Q: The target is a type II toxin-antitoxin system HicA family toxin, with this sequence: MPKLKPISWKKFESFLFYVGCCYERKKGDHRIYGRSDLKRPVVFPEDKEIPVFIIRNNLRVLGISHNEFLNILEKL

The starting antibody Fv, numbered sequentially along each chain, is: VH: EVQLQQSGAELVKPGASVKLSCTASGFTSKYRIIHWVKQRPEQGLEWIGRILLLNGDARYDPKFQGKATITADTSSNSAYLQVSSLTSEDTAVYYCARKGVNIQGIGYWGQGTSVTVSS VL: DIQMTQTTSSLSASLGDRVTISCRASQDINGHLNWYQQKPDGTVKLLIYYSSKLYSGVPSRFSGSGSGTDYSLTISNLEQEDVATYFCQQMTHRSGTFGGGTKLEIK

Computed backbone of the complex, before any changes:
């Protein structure tokens, strides 16, 4: 299984835009993104390095595999 | 590079429906989003809605709910806009457009399709 | 819903001028504001996204600024090809509201 690493919130935001998500709002230090087919929003802190478990949980919400995520990041 | 080719001009009668097409080339991401935008003569841009080609999820501005139907055919890399129960208010240029890669903005626009509703 | 207001519907300027076009959102949009150019022939192009980011292929004489509810597009060293109507837009996954547009003419 390919291994996820922490990345910046800006890099993760760029990935979200690539897969069709849009910014919705900010709540405290957390950013909230949506896509109309998702059952739950994508949420993460404005950290220089987002923890892997947050990335993993959001990929589950998106239905995106670790391999696909890493492939997309290489394009960004 | 991404190109969007829209179907030709339409002259239609009130009460009828019209179905406009938009075919994309050059952009291969499965996360393609096609927007439809209306512009009446001498007026501004109005967002109609958008569709996520991956699963056909469409969203509409409330103003167009029930009036417009957006569909897609992933095998032909095409999206469609159907406008029903046509009136003179539907006379407009209709643009299809695609979201830019990794941005929250509409980066690629078609040439527009003119629809004229006349008796 | 978020409303986008461009209070100036048209303006006229001379070649070489610097012009500023304003856009106001009805609520805080946290910089998620786009600018589009529509040429007289109907061609539409994205100029600026995320309030200030220059889209690929757009001349650097275009710039955007603003935050919260108030945003601006600035065109420096105005050229004849800049004759167009300029629209601001706020976009979410549910909506894509445009401002009313500002038509720029060269006198």
């Amino acid at each position: 299984m390919p291994k996820l690493k922490p990345i910046s919130w800006k890099k993760f935001e760029s990935f979200l835009f690539y897969v069709g998500c849009c910014y919705e709002r900010k709540k405290g230090d957390h950013r909230i993104y949506g896509r109309s087919d998702l059952k739950r929003p994508v949420v993460f802190p404005e950290d220089k390095e987002i923890p892997v478990f947050i990335i993993r949980n959001n990929l589950r919400v998106l239905g995106i595999s670790h391999n696909e995520f890493l492939n997309i990041l290489e394009k960004l | 590079e991404v190109q969007l080719q829209q179907s030709g001009a339409e002259l239609v009668k009130p009460g009828a429906s019209v179905k406009l097409s938009c075919t994309a080339s050059g952009f291969t991401s499965k996360y393609r989003i096609i927007h439809w935008v209306k512009q009446r003569p001498e007026q501004g841009l109005e967002w109609i809605g958008r569709i996520l080609l991956l699963n056909g999820d469409a969203r509409y501005d409330p103003k167009f709910q029930g009036k417009a139907t957006i569909t897609a055919d992933t095998s032909s890399n095409s999206a469609y806009l159907q406008v029903s129960s046509l009136t003179s208010e539907d006379t407009a240029v209709y643009y299809c457009a695609r979201k830019g890669v990794n941005i929250q903005g509409i980066g690629y626009w078609g040439q527009g399709t003119s629809v004229t509703v006349s008796s | 819903d978020i409303q986008m207001t461009q209070t100036t519907s048209s303006l006229s300027a001379s070649l070489g001028d610097r012009v500023t076009i304003s856009c106001r959102a009805s609520q805080d949009i946290n910089g998620h504001l786009n600018w589009y150019q529509q040429k007289p022939d109907g061609t539409v192009k994205l100029l600026i996204y995320y309030s200030s980011k220059l889209y690929s292929g757009v001349p650097s004489r275009f710039s955007g600024s603003g935050s919260g509810t108030d945003y601006s597009l600035t065109i420096s060293n105005l050229e004849q090809e800049d004759v167009a109507t300029y629209f601001c837009q706020q976009m979410t996954h549910r909506s894509g509201t445009f401002g009313g547009g500002t038509k720029l003419e060269i006198k």

A: The structures and effects described here are a model's predictions, plausible but untested by experiment.

Q: VH D57 in CDR-H2 touches target S36 and D37, VH Q104 in CDR-H3 touches F17, C22 and the Y23 backbone, and VL N30 in CDR-L1 hydrogen-bonds to Y23. Does VH D57->L + VH Q104->R + VL N30->S strengthen binding?

A: No, predicted binding gets much weaker. No reliable pose emerges, so the cause is unclear, though both hydrogen bonds to Y23 are at risk.

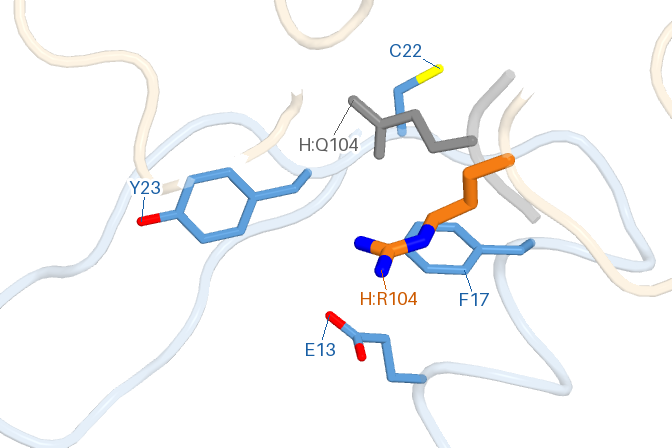
VH Q104->R overlaid on the template pose near target F17, C22 and Y23, with the old side chain gray, the new one orange and target residues blue. These views use one predicted model apiece and draw its polar contacts as dashes; the text counts only contacts that most of the models share.

Q: VH Y31 in CDR-H1 lies against target Y18, V19 and I64 and hydrogen-bonds to E68. In CDR-H3, VH V101 and N102 touch Y18, and N102 also reaches S14 and L76. Is binding better or worse with VH Y31->K + V101->L + N102->S?

A: Much worse, most likely. The model cannot place the antibody with confidence. Losing the tyrosine ring from a largely hydrophobic patch may contribute.

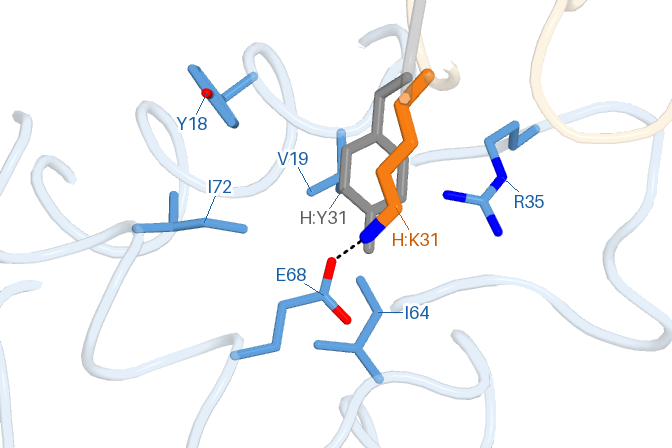
VH Y31->K near target Y18, V19, I64 and E68.

Q: VH I33 in CDR-H1 rests on target G20, and VH N102 hydrogen-bonds to S14. State whether VH I33->L + N102->D is favourable for binding.

A: Strongly unfavourable, as modelled. Leucine keeps the G20 contact, but aspartate loses S14, Y18 and L76 and only grazes F17. A negative charge may suit this partly nonpolar surface poorly.

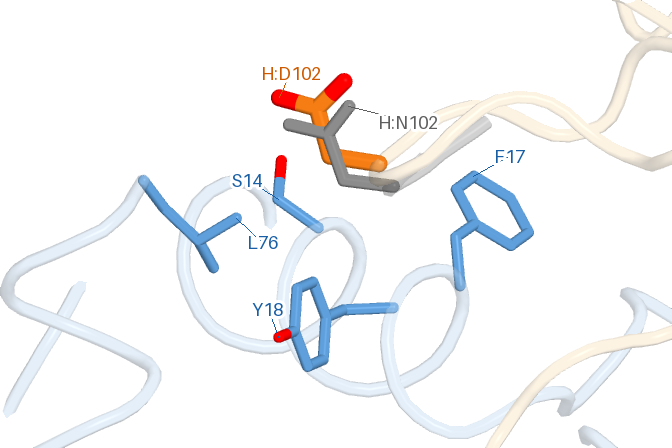
VH N102->D near target S14, F17, Y18 and L76.

Q: VH Y31, N102 and Q104 hydrogen-bond to target E68, S14 and Y23, respectively. Does VH Y31->L + N102->Y + Q104->M strengthen binding?

A: No, binding is expected to weaken greatly, with no dependable pose. Leucine and methionine cannot reproduce the old side-chain hydrogen bonds, which may matter.

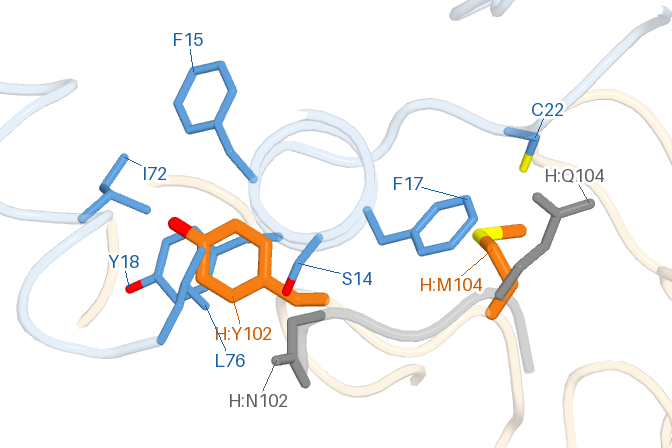
VH N102->Y + Q104->M overlaid on the template pose near target S14, F17, Y18 and C22.

Q: VL H32 in CDR-L1 leans on target Y23, while VH Y31 and Q104 bond to E68 and Y23. Is VH Y31->L + VH Q104->L + VL H32->M better or worse?

A: Much worse, most likely, and the pose is again uncertain. Hydrophobic bulk seems a poor replacement for side chains that both pack and hydrogen-bond.

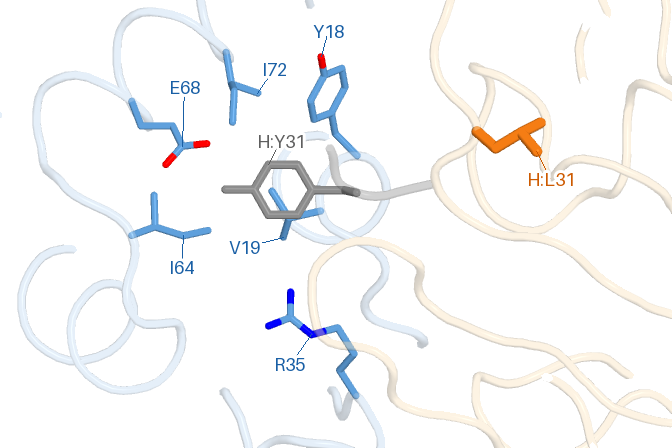
VH Y31->L overlaid on the template pose near target Y18, V19, I64 and E68.

Q: VH N55 in CDR-H2 hydrogen-bonds to target D37, VL Y50 in CDR-L2 grazes R31, and VL R94 in CDR-L3 forms a salt bridge with E24. State whether VH N55->S + VL Y50->W + VL R94->Q is favourable.

A: Strongly unfavourable in the prediction. Tryptophan gains packing against E13 and Y23, but serine hardly reaches D37 and glutamine finds no lasting partner. The added packing apparently cannot offset the lost polar contacts.

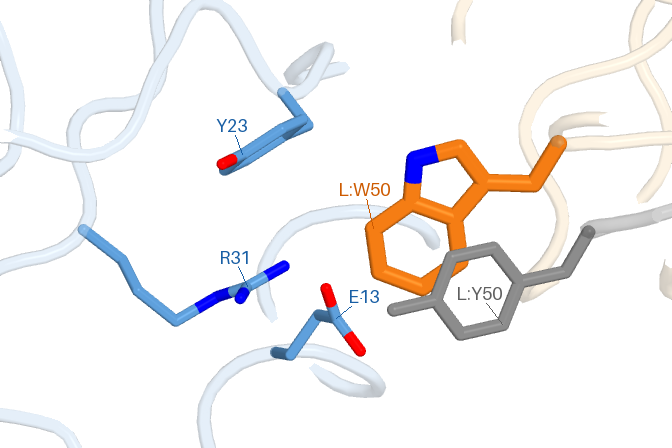
VL Y50->W near target E13, Y23 and R31.

Q: VH D57 and N102 bond to target S36 and S14. VL H93 in CDR-L3 bonds to E24 and touches C22 and G34 through S36. Does VH D57->V + VH N102->G + VL H93->Q strengthen binding?

A: No, predicted binding gets weaker. Valine packs against S36 and the glycine backbone bonds to S14, but glutamine covers less surface and loses the E24 bond. Other bonds to S36, D37 and Y23 also vanish, possibly adding to the cost.

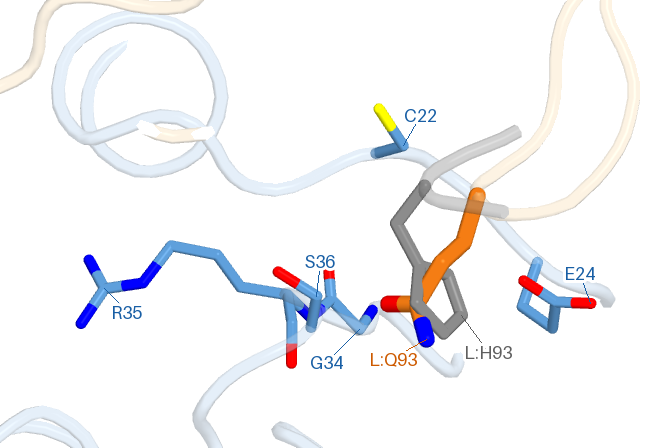
VL H93->Q near target C22, E24, R35 and S36.

Q: VH N55 bonds to target D37, VH V101 touches Y18, and VL H32 touches Y23. Is VH N55->H + VH V101->W + VL H32->K better or worse?

A: Most likely neither. Histidine keeps D37, residue 101 adds a backbone bond to Y18, and lysine forms a salt bridge with E24. Losses elsewhere, including the bond from VL N30 to Y23, may cancel these gains.

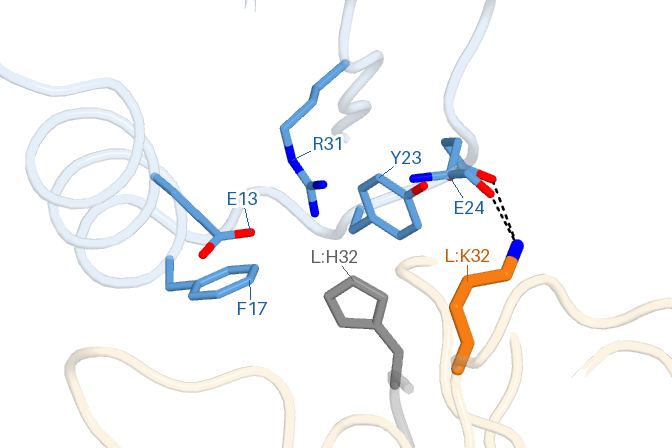
VL H32->K near target Y23, E24 and R31.

Q: VH S29 in CDR-H1 grazes target Y18, VH D57 bonds to S36 beside the like-charged D37, and VH K99 in CDR-H3 bonds to the F17 backbone. State whether VH S29->N + D57->V + K99->R is favourable.

A: Favourable, as predicted, and this design becomes the template. Arginine bonds to the backbones of both F17 and C21 and packs against F17 and G20. Valine keeps touching S36, while asparagine still only grazes Y18. Arginine's multiple donors and the removal of charge repulsion plausibly help, though neither is isolated.

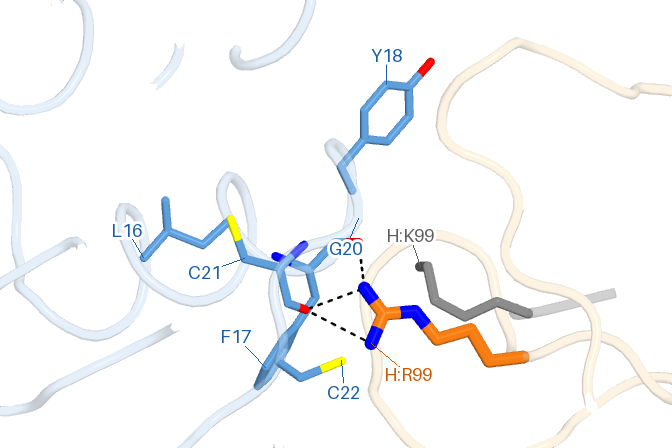
VH K99->R near target F17, G20 and C21.

Q: VH I33 rests on target G20, and VH L54 in CDR-H2 brushes R35 and D37. Does VH I33->K + L54->F strengthen binding?

A: No, modelled binding gets weaker. Lysine bonds to the G20 backbone and phenylalanine packs against R35, but VH N55 and V57 lose S36, and VH V101 loses Y18. The larger side chains may disturb their neighbours.

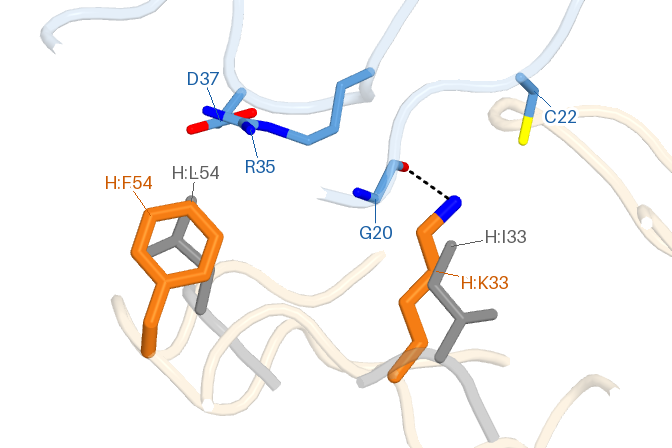
VH I33->K + L54->F near target G20, R35 and D37.

Q: VH N102 bonds to target S14 and touches L76. VL R94 pairs with E24 but sits near the positive R25. Is VH N102->G + VL R94->G better or worse?

A: Better, most likely, and both substitutions join the template. The glycines bond to S14 and E24 through their backbones, and VH R59 takes over the E24 salt bridge. Relieving repulsion from R25 while keeping E24 paired may explain the gain. VH N102->G also appears in an earlier, weaker design, so its own contribution is uncertain.

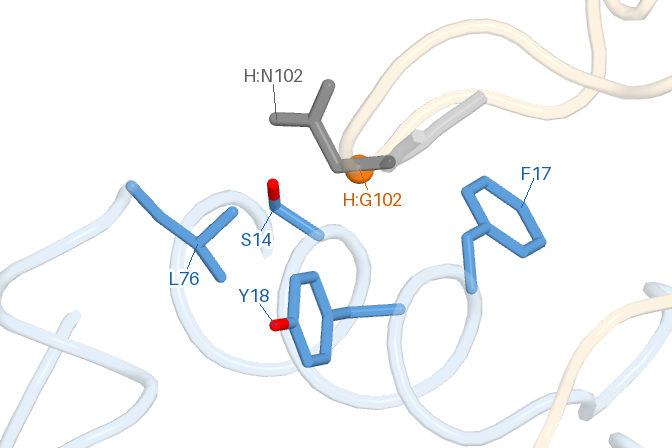
VH N102->G near target S14, F17, Y18 and L76.

Q: In CDR-H3, VH R99 bonds to the backbone of target F17 and C21, VH I103 grazes F17, and VH Q104 bonds to the Y23 backbone. State whether VH R99->I + I103->G + Q104->R is favourable.

A: Strongly unfavourable, by prediction. The pose moves, residues 99 and 104 keep no stable contact, and glycine only brushes F17 and Y18. The lost bonds to the target backbone probably anchor this loop in the template.

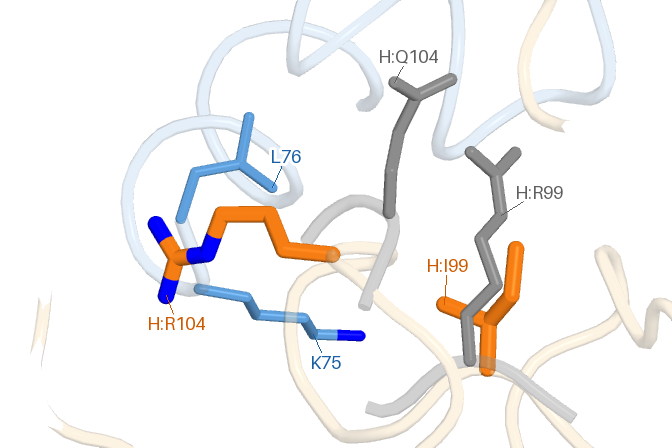
VH R99->I + Q104->R near target K75 and L76, with the template overlaid on the new pose.

Q: VH R59 in CDR-H2 and the VL G94 backbone both engage target E24. Does VH R59->Y + VL G94->Y strengthen binding?

A: No, binding is expected to weaken. VL Y94 bonds to E24 and the R35 backbone and packs against C22 and G34, but VH Y59 only skims S36. Losing the salt bridge, along with the VL H93 backbone bond to E24, may outweigh those additions.

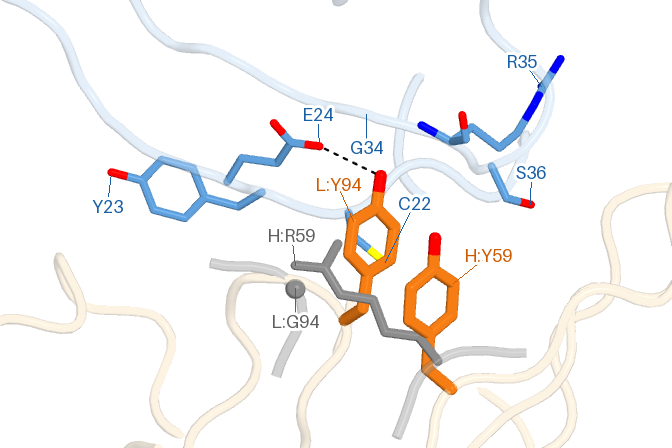
VH R59->Y + VL G94->Y near target C22, E24, R35 and S36.

Q: VH I103 grazes target F17, while VL H93 makes a backbone bond with E24 and touches R25. Is VH I103->F + VL H93->Y better or worse?

A: Much worse, most likely. The antibody shifts, phenylalanine has no lasting contact, and tyrosine lies against Y23 instead. The larger rings may not fit the template's pose.

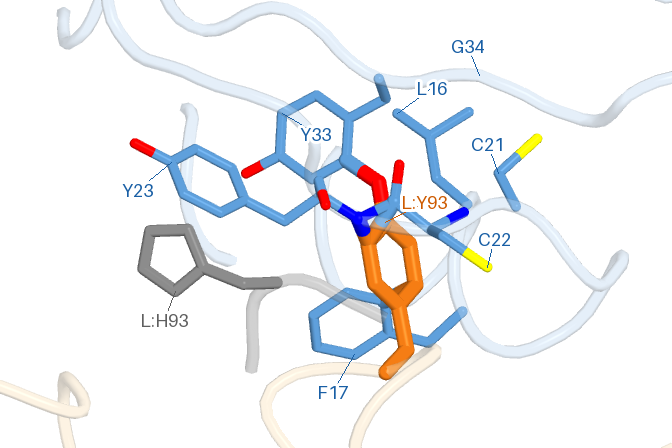
VL H93->Y near target F17, C22 and Y23, with the template overlaid on the new pose.

Q: VH I33 touches target G20, VH N55 now bonds to S36, and VL T92 in CDR-L3 touches Y23. State whether VH I33->H + VH N55->L + VL T92->F is favourable.

A: Strongly unfavourable, as computed. Histidine bonds to the G20 backbone and phenylalanine keeps Y23, but leucine trades the S36 bond for packing against the charged D37. The VH R59 salt bridge also disappears, and these polar losses may be responsible.

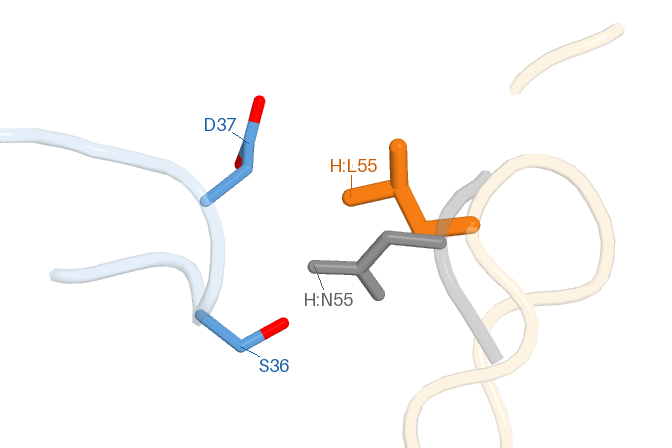
VH N55->L near target S36 and D37.

Q: VH L54 brushes target R35 and D37, the VH G102 backbone bonds to S14, and VH I103 grazes F17. Does VH L54->T + G102->T + I103->V strengthen binding?

A: No, predicted binding gets weaker. T54 loses touch and V103 still grazes F17. T102 packs against S14 and Y18 without the hydrogen bond, suggesting that packing does not replace it.

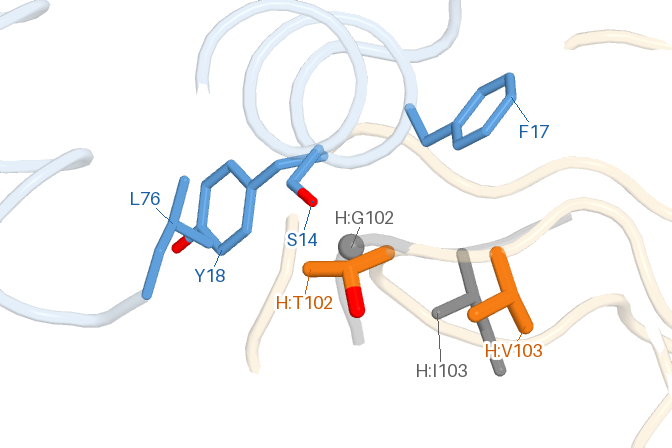
VH G102->T + I103->V near target S14, F17 and Y18.

Q: VH R50 in CDR-H2 packs against target C22, and VL H93 touches R25 and makes a backbone bond with E24. Is VH R50->F + VL H93->M better or worse?

A: Most likely neither, so the template stays. Phenylalanine keeps C22, and methionine makes backbone bonds with Y23 and E24, although VL G94 loses its bond. Those contacts need neither a charge at 50 nor a ring at 93, which may explain the tolerance.

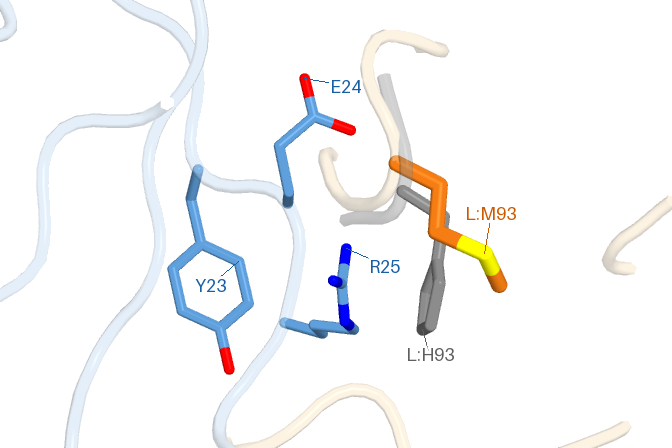
VL H93->M near target Y23, E24 and R25.

Q: Which design is best overall?

A: The one carrying VH S29->N + D57->V + K99->R + N102->G and VL R94->G. It is predicted to bind far better than the start, with a confidently modelled interface: VH: EVQLQQSGAELVKPGASVKLSCTASGFTNKYRIIHWVKQRPEQGLEWIGRILLLNGVARYDPKFQGKATITADTSSNSAYLQVSSLTSEDTAVYYCARRGVGIQGIGYWGQGTSVTVSS VL: DIQMTQTTSSLSASLGDRVTISCRASQDINGHLNWYQQKPDGTVKLLIYYSSKLYSGVPSRFSGSGSGTDYSLTISNLEQEDVATYFCQQMTHGSGTFGGGTKLEIK

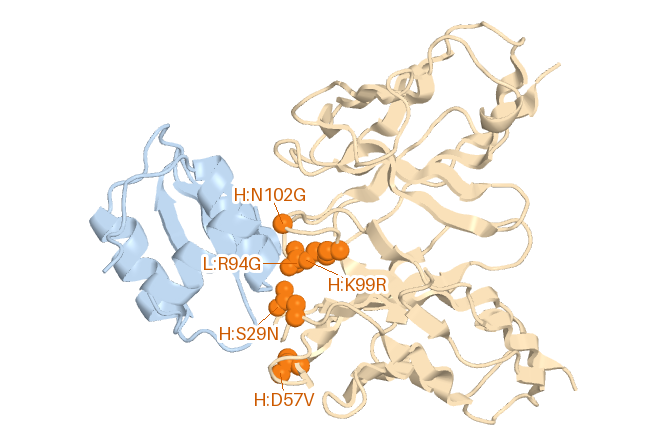
The final complex, with the target pale blue, the binder pale orange and side chains that differ from the start as orange spheres.

Q: What does this target want from a binder?

A: The predictions favour hydrogen bonds to its exposed backbone, with VH R99 reaching F17 and C21 and VH Q104 reaching Y23. They favour a tyrosine at VH 31 to pack against V19 and R35 and bond to E68, and compact VH I33 over G20. Near S36 and D37, they favour polar VH N55 and uncharged VH V57. Glycines at VH 102 and VL 94 bond to S14 and E24 through their backbones, while VH R59 supplies E24's positive partner.

They disfavour trading these hydrogen bonds for hydrophobic bulk, placing like charges beside D37 or R25, and enlarging VH 103 and VL 93 together. Because every design combines substitutions, each single-position preference remains an inference.